Student: What is the target, and where does the binder sit on it?

Tutor: It is a DUF982 domain-containing protein from the Rhizobium/Agrobacterium group. The site spans strands, neighbouring loops and part of a helix, and a 94-residue minibinder lays two helices against it.

Student: Here is the target sequence: MDMKIWDHPVTLEMYGHGHYRIVTSAKEASKVLNNEWPIRHGIFYEKALEMCRSALKGTVEPEESRLQFLKAAEEADIQIVSH

And the starting binder: SKEERERREKTTLLFLPVLASLLEHIAKNYDDGEKADKVYDFIKEIVKLAGFHGAKVFVENGEKLKNLIKEFGMYDKKVEKLIKEYLKLAKKFQ

Modelled complex:
Amino acid sequence: MDMKIWDHPVTLEMYGHGHYRIVTSAKEASKVLNNEWPIRHGIFYEKALEMCRSALKGTVEPEESRLQFLKAAEEADIQIVSH
Amino acid sequence: SKEERERREKTTLLFLPVLASLLEHIAKNYDDGEKADKVYDFIKEIVKLAGFHGAKVFVENGEKLKNLIKEFGMYDKKVEKLIKEYLKLAKKFQ
Repeated sequence: MDMKIWDHPVTLEMYGHGHYRIVTSAKEASKVLNNEWPIRHGIFYEKALEMCRSALKGTVEPEESRLQFLKAAEEADIQIVSH
Repeated sequence: SKEERERREKTTLLFLPVLASLLEHIAKNYDDGEKADKVYDFIKEIVKLAGFHGAKVFVENGEKLKNLIKEFGMYDKKVEKLIKEYLKLAKKFQ
């Protein structure tokens, strides 16, 4: 799917110290949430998955997926290095 | 080891801002999604591998990153400045 890239990348510290991920799109965010997220539950986790799916379908703005992804990161106690 | 992990963390943190700025600039200024995705994938792989292997990943892949962006026609003045910053950082770890 050729969905639009987020205007501002989100950089997270994954897997403890020294392991960073730059996330630039709903597509990449969905992959991170499904494959690398430290929890598989939570209100913001589920909403981030939904918003990424919707952004990929073109039914919400990509920025909405970015905002929900940031909230999911905070919920999971993932350090947001920059956004 | 703890010392080795901390060194890799410090190194990666030095490169993150320039790489994030590069991704942001390309996203805002180029709409060729397939080519842009290839650049994004390469940068994200470099960052991921550096978490395991340290600064050499940034050093070894700097010219390839530059050449890829040039091949795709995305090497404008802002990108050139960011790539020069990246290569200057990489020289510190050669």

How are the variants judged?

Tutor: Every structure and outcome is computed rather than measured, by comparing predicted interfaces. Each trial is judged against the template, the best design so far.

Student: What do E9V, K28N and G51L together do to complex formation?

Tutor: It is predicted to be disfavoured. In the template, binder E9 lies against target G18 and Y20, binder K28 against target D7, and binder G51 grazes target G18 and H19. The variant cannot be placed reliably. Leucine may crowd that loop, but no single substitution can be blamed.

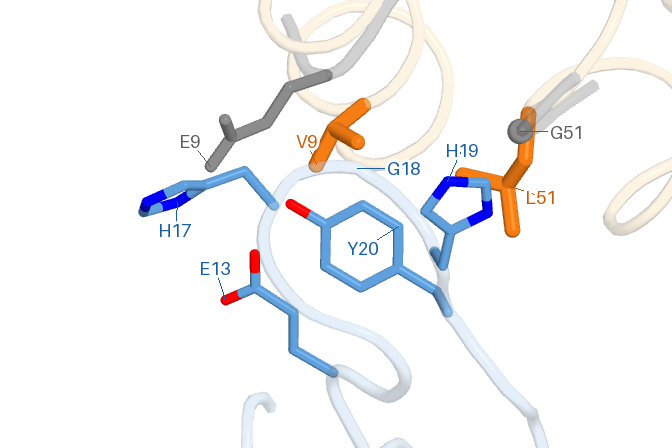
E9V and G51L, laid onto the earlier design's pose near target E13 and H17 to Y20, with old side chains gray, new ones orange and target residues blue. These views use one predicted model apiece and draw its polar contacts as dashes; the description keeps to bonds found in a majority of the models.

Student: Suppose G51S were present. Would this be a poorer binder?

Tutor: No, it is predicted to be about as good, and the template stays. Like glycine, serine only brushes target G18 and H19, so a small side chain seems to fit. Binder F52 leaves target H19, perhaps offset by binder K48 no longer sitting near the like-charged target R21.

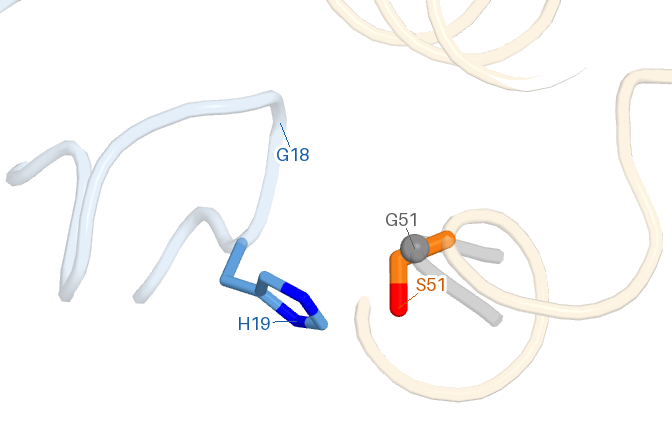
G51S beside target G18 and H19.

Student: How does K44N alter recognition of the target?

Tutor: Predicted recognition improves, and K44N enters the template. On binder helix 2, the lysine forms a salt bridge with target E28. Asparagine instead rests against target R21 and I22 and hydrogen-bonds to the I22 backbone, while binder D37 gains contact with target M3. A short amide probably suits this strand's exposed backbone, offering more than a flexible charge pair does.

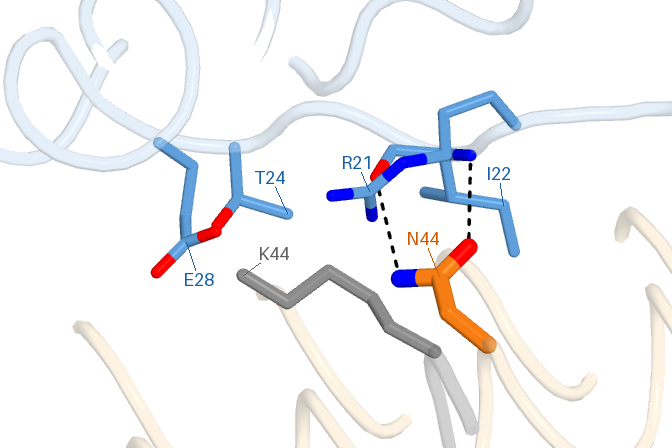
K44N with target R21, I22, T24 and E28.

Student: Can I order E24L without worrying about losing binding?

Tutor: Binding is predicted to hold steady, though the template keeps E24. Either side chain on helix 1 lies against target P9, so that contact apparently needs no charge. Binder K28 picks up target I5, while binder D37 loses target M3.

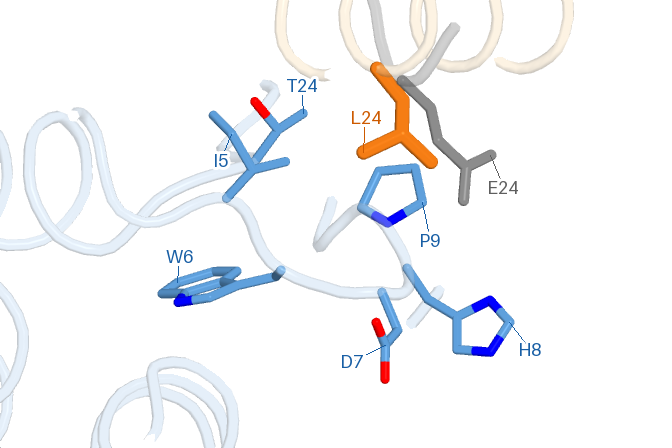
E24L with target I5 to P9 and T24.

Student: What is the prediction for complex formation with E24H?

Tutor: It is essentially unaffected, so E24 stays. Histidine keeps the contact with target P9 and adds hydrogen bonds to the backbone of target W6 and D7. However, binder D37 and Y40 lose target M3 and T24, respectively, and the gains and losses may cancel.

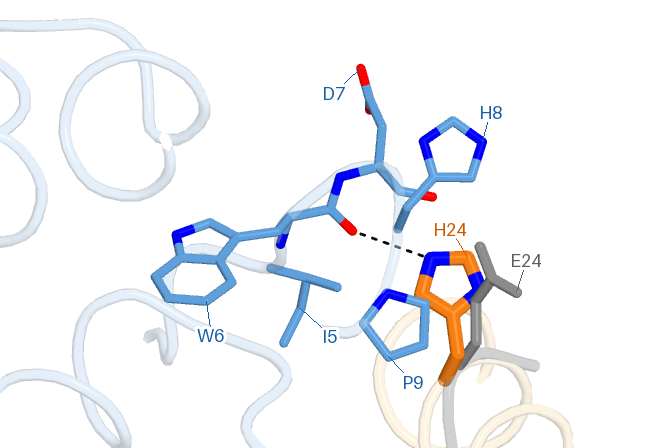
E24H with target I5, W6, D7, H8 and P9.

Student: Would L16P make this a poorer binder?

Tutor: Yes, a poorer one is predicted. Binder L16 spans target Y20 and I22, whereas proline reaches only Y20. Binder L23 also loses target I22, and binder E9 its hydrogen bond to target Y20. Proline lacks the backbone NH that a helix relies on, so it may distort helix 1 as well as shrinking the hydrophobic contact.

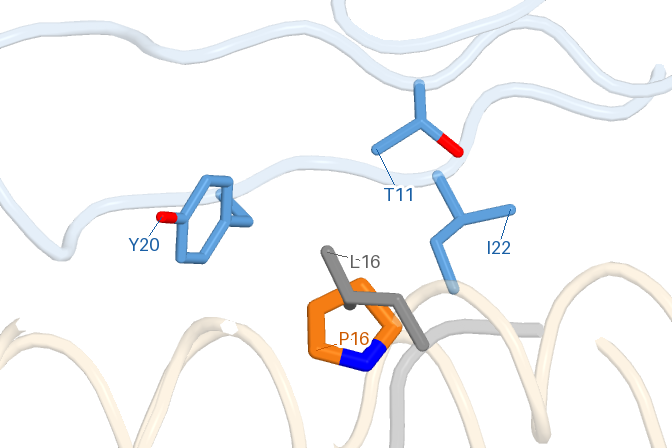
L16P with target T11, Y20 and I22.

Student: How does Y40I change the way the binder recognises the target?

Tutor: Recognition is predicted to improve greatly, and Y40I is carried forward. The tyrosine on helix 2 hydrogen-bonds to the target I22 backbone and lies against V23, T24 and E28, while isoleucine merely skims E28. Yet binder K48 now meets target Y15, and the binder G51 backbone hydrogen-bonds to target H19. Removing the bulky ring plausibly lets the rest of the helix settle better.

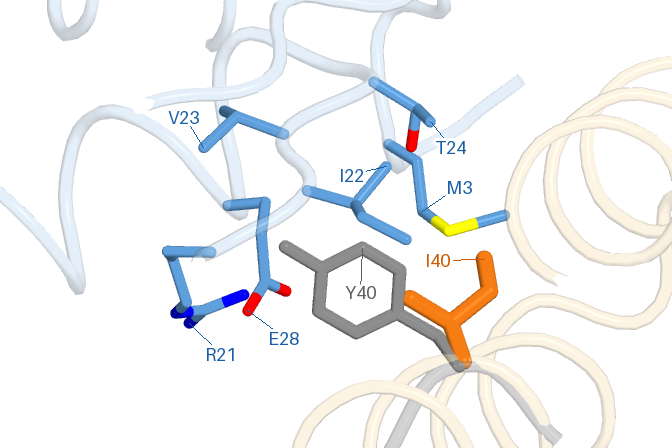
Y40I with target M3, R21 to T24 and E28.

Student: Could I order I43Y and expect to keep binding?

Tutor: No, predicted binding drops sharply. Binder I43, on helix 2, has no lasting contact with the target, and the variant has no dependable placement, so contacts do not explain this. The larger ring might disturb the binder's own packing.

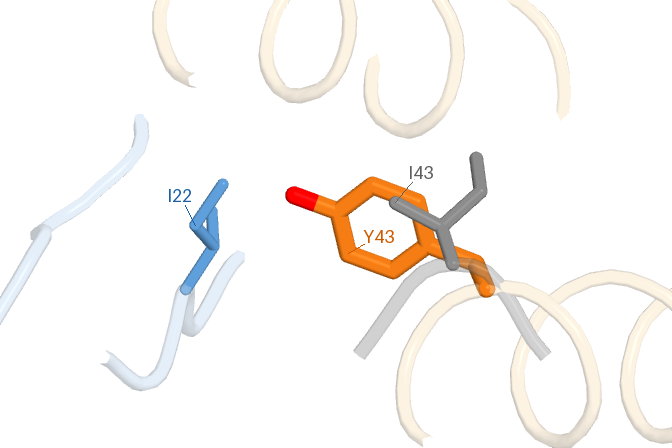
I43Y near target I22.

Student: What should E9L do to complex formation?

Tutor: It is predicted to be disfavoured. Binder E9, despite lying near the like-charged target E13, hydrogen-bonds to target H17 and Y20. Leucine still touches target H17 and G18 but cannot make those bonds, and binder G51 loses its bond to target H19. A new bond from binder E6 to target H17 apparently does not compensate in this template.

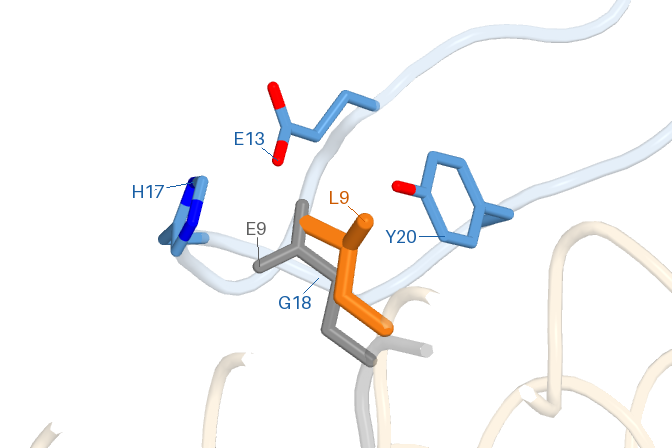
E9L with target E13, H17, G18 and Y20.

Student: Suppose the binder carried L23A. Would it be poorer?

Tutor: No, it is predicted to be better, and L23A joins the template. Leucine on helix 1 presses against target I22 and T24, which alanine hardly reaches, and binder N44 gains a hydrogen bond to target E28. Less bulk may let neighbouring residues fit better, and alanine also suits a helix.

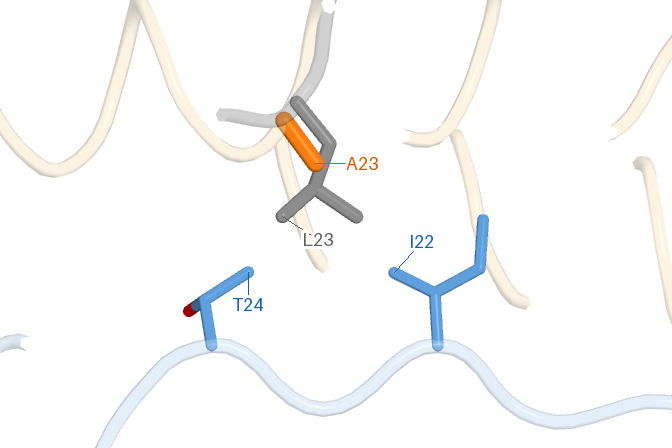
L23A with target I22 and T24.

Student: How do E9K, E24L and G33E together alter recognition?

Tutor: It improves in the prediction, and all three are kept. Binder K9 lies against target H17 and G18, giving up glutamate's hydrogen bonds but also its repulsion with target E13. Binder L24 extends the contact with target P9 to H8 and T24. Binder E33, where glycine has no stable contact, meets target M3 and forms a salt bridge with target K27.

Elsewhere, binder A20 gains target P9, and binder K28 trades its packing and backbone hydrogen bond with target D7 for a salt bridge. Better charge matching is a plausible reason, but the credit belongs to the group, and E24L alone is neutral in an earlier template.

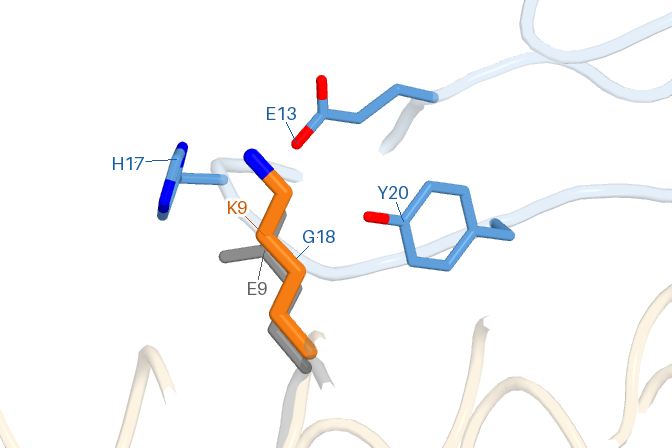
E9K with target E13, H17, G18 and Y20.

Student: Is R5N safe to order, as far as binding goes?

Tutor: Binding is expected to hold steady, and the template keeps R5. Neither side chain, early in helix 1, engages the target consistently here, which probably explains the indifference.

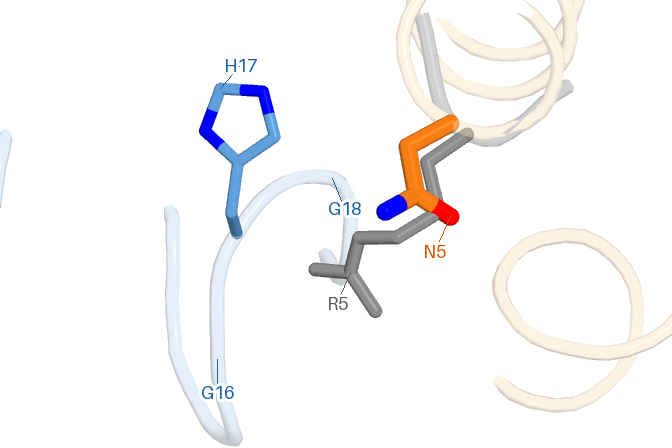
R5N near target G16, H17 and G18.

Student: Predict the effect of R5Q, L13M and N44Y on complex formation.

Tutor: It is predicted to be strongly disfavoured. Binder Q5 grazes target H17, where arginine has no regular contact, and binder M13 keeps target Y20 while adding V81. Binder Y44 retains target R21 but loses I22, including the backbone hydrogen bond. Binder E33 also ends up near the like-charged target D2. Losing the amide at 44 is a reasonable suspect, though this trial does not isolate it.

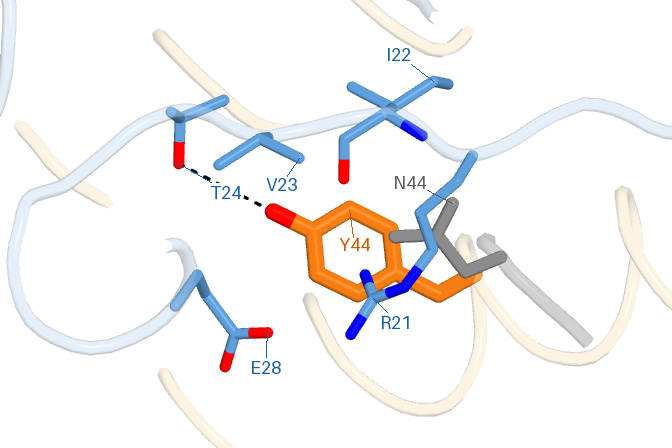
N44Y with target R21 to T24 and E28.

Student: With V47W, would the binder become poorer?

Tutor: Yes, far poorer, according to the prediction. Binder V47 on helix 2 sits against target Y20. The variant yields no trustworthy arrangement, so its contacts are unknown, but tryptophan is probably too large for the space valine fills.

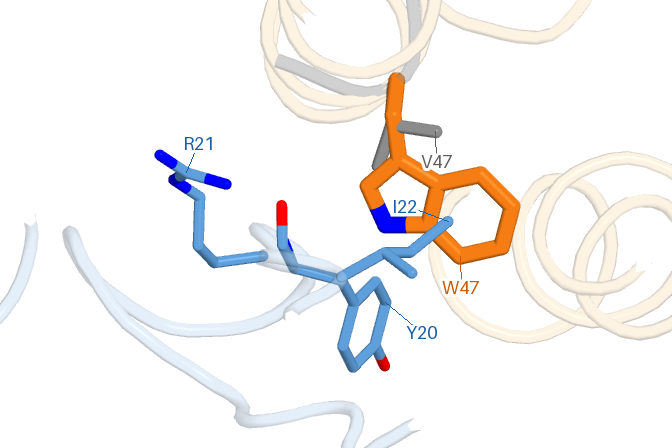
V47W with target Y20, R21 and I22.

Student: What happens to recognition with K28E, E33D and A36R?

Tutor: Predicted recognition worsens. Binder E28 still touches target I5 but loses lysine's salt bridge to target D7. Binder D33 contacts target M1 and bonds to its backbone, in place of glutamate's contacts with target M3 and K27. Binder R36 leans on target M3, which alanine only brushes, but brings positive charge near target K27. Poorer charge matching likely matters, though the individual effects cannot be separated.

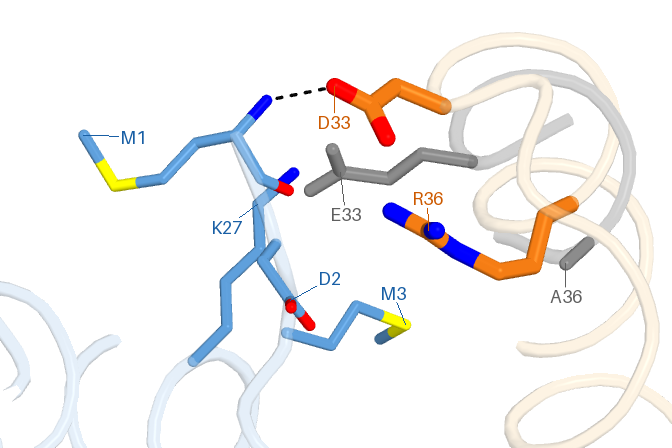
E33D and A36R with target M1, D2, M3 and K27.

Student: Can I order I40N without sacrificing binding?

Tutor: Yes, modelled binding stays about level, and I40 remains in the template. Both side chains only skim target T24 and E28. Since polar and hydrophobic replacements fare alike, the benefit at this position seems to come from removing tyrosine's bulk.

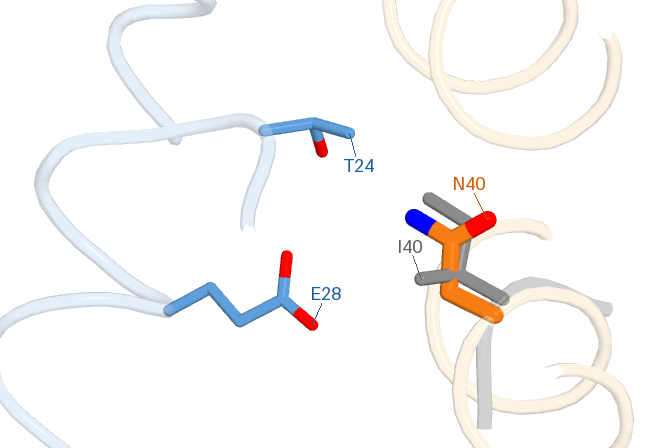
I40N with target T24 and E28.

Student: How would complex formation respond to E6K, L13I and F52K?

Tutor: It is predicted to be about the same, so none is adopted. Binder K6 loses glutamate's hydrogen bond to target H17, binder K52 loses phenylalanine's contact with target H19, and binder I13 covers target Y20 as leucine does. A new salt bridge between binder K9 and target E13 may balance the losses.

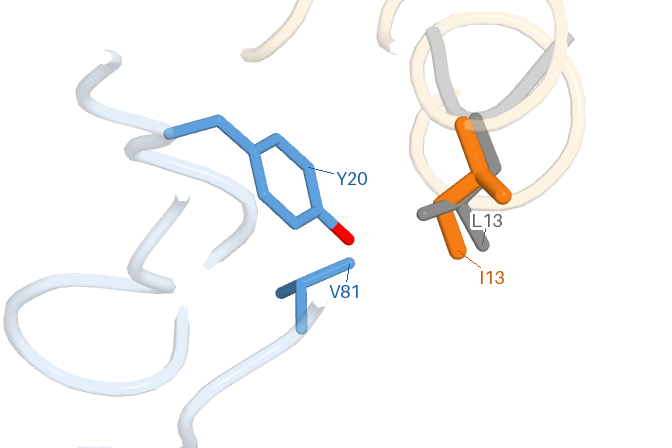
L13I with target Y20 and V81.

Student: Which design ranks best overall?

Tutor: The one carrying E9K, L23A, E24L, G33E, Y40I and K44N. It is predicted to bind far better than the start, with a confidently modelled interface. Its sequence is: SKEERERRKKTTLLFLPVLASLALHIAKNYDDEEKADKVIDFINEIVKLAGFHGAKVFVENGEKLKNLIKEFGMYDKKVEKLIKEYLKLAKKFQ

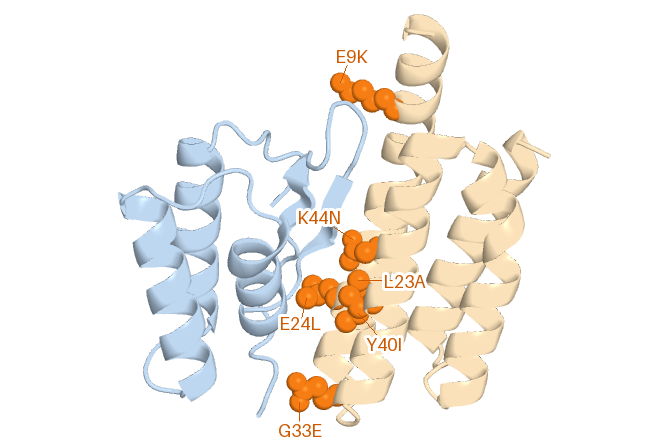
The whole final complex, with the target pale blue, the binder pale orange and side chains that differ from the start as orange spheres.

Student: So what does this target want from a binder?

Tutor: The predictions favour modest, mostly hydrophobic side chains over target Y20 and I22, supplied by binder T12, L13, L16, A20 and V47, with a short amide at binder 44 bonding to the target I22 backbone. They also favour limited bulk nearby: alanine at binder 23, and isoleucine or asparagine at 40.

Around that centre, binder L24 covers target P9, and the favoured charges are complementary: binder K28 for target D7, binder E33 and D37 for target K27, and binder K9 near target E13. The evidence for those charges comes from grouped substitutions and modelled contacts. Binder position 5 appears tolerant.

The predictions argue against proline at binder 16, leucine at 9, and large aromatic rings at 40, 43 and 47. With less certainty, they also argue against bulk at binder 44 and 51, and against placing like charges beside target D7 or K27.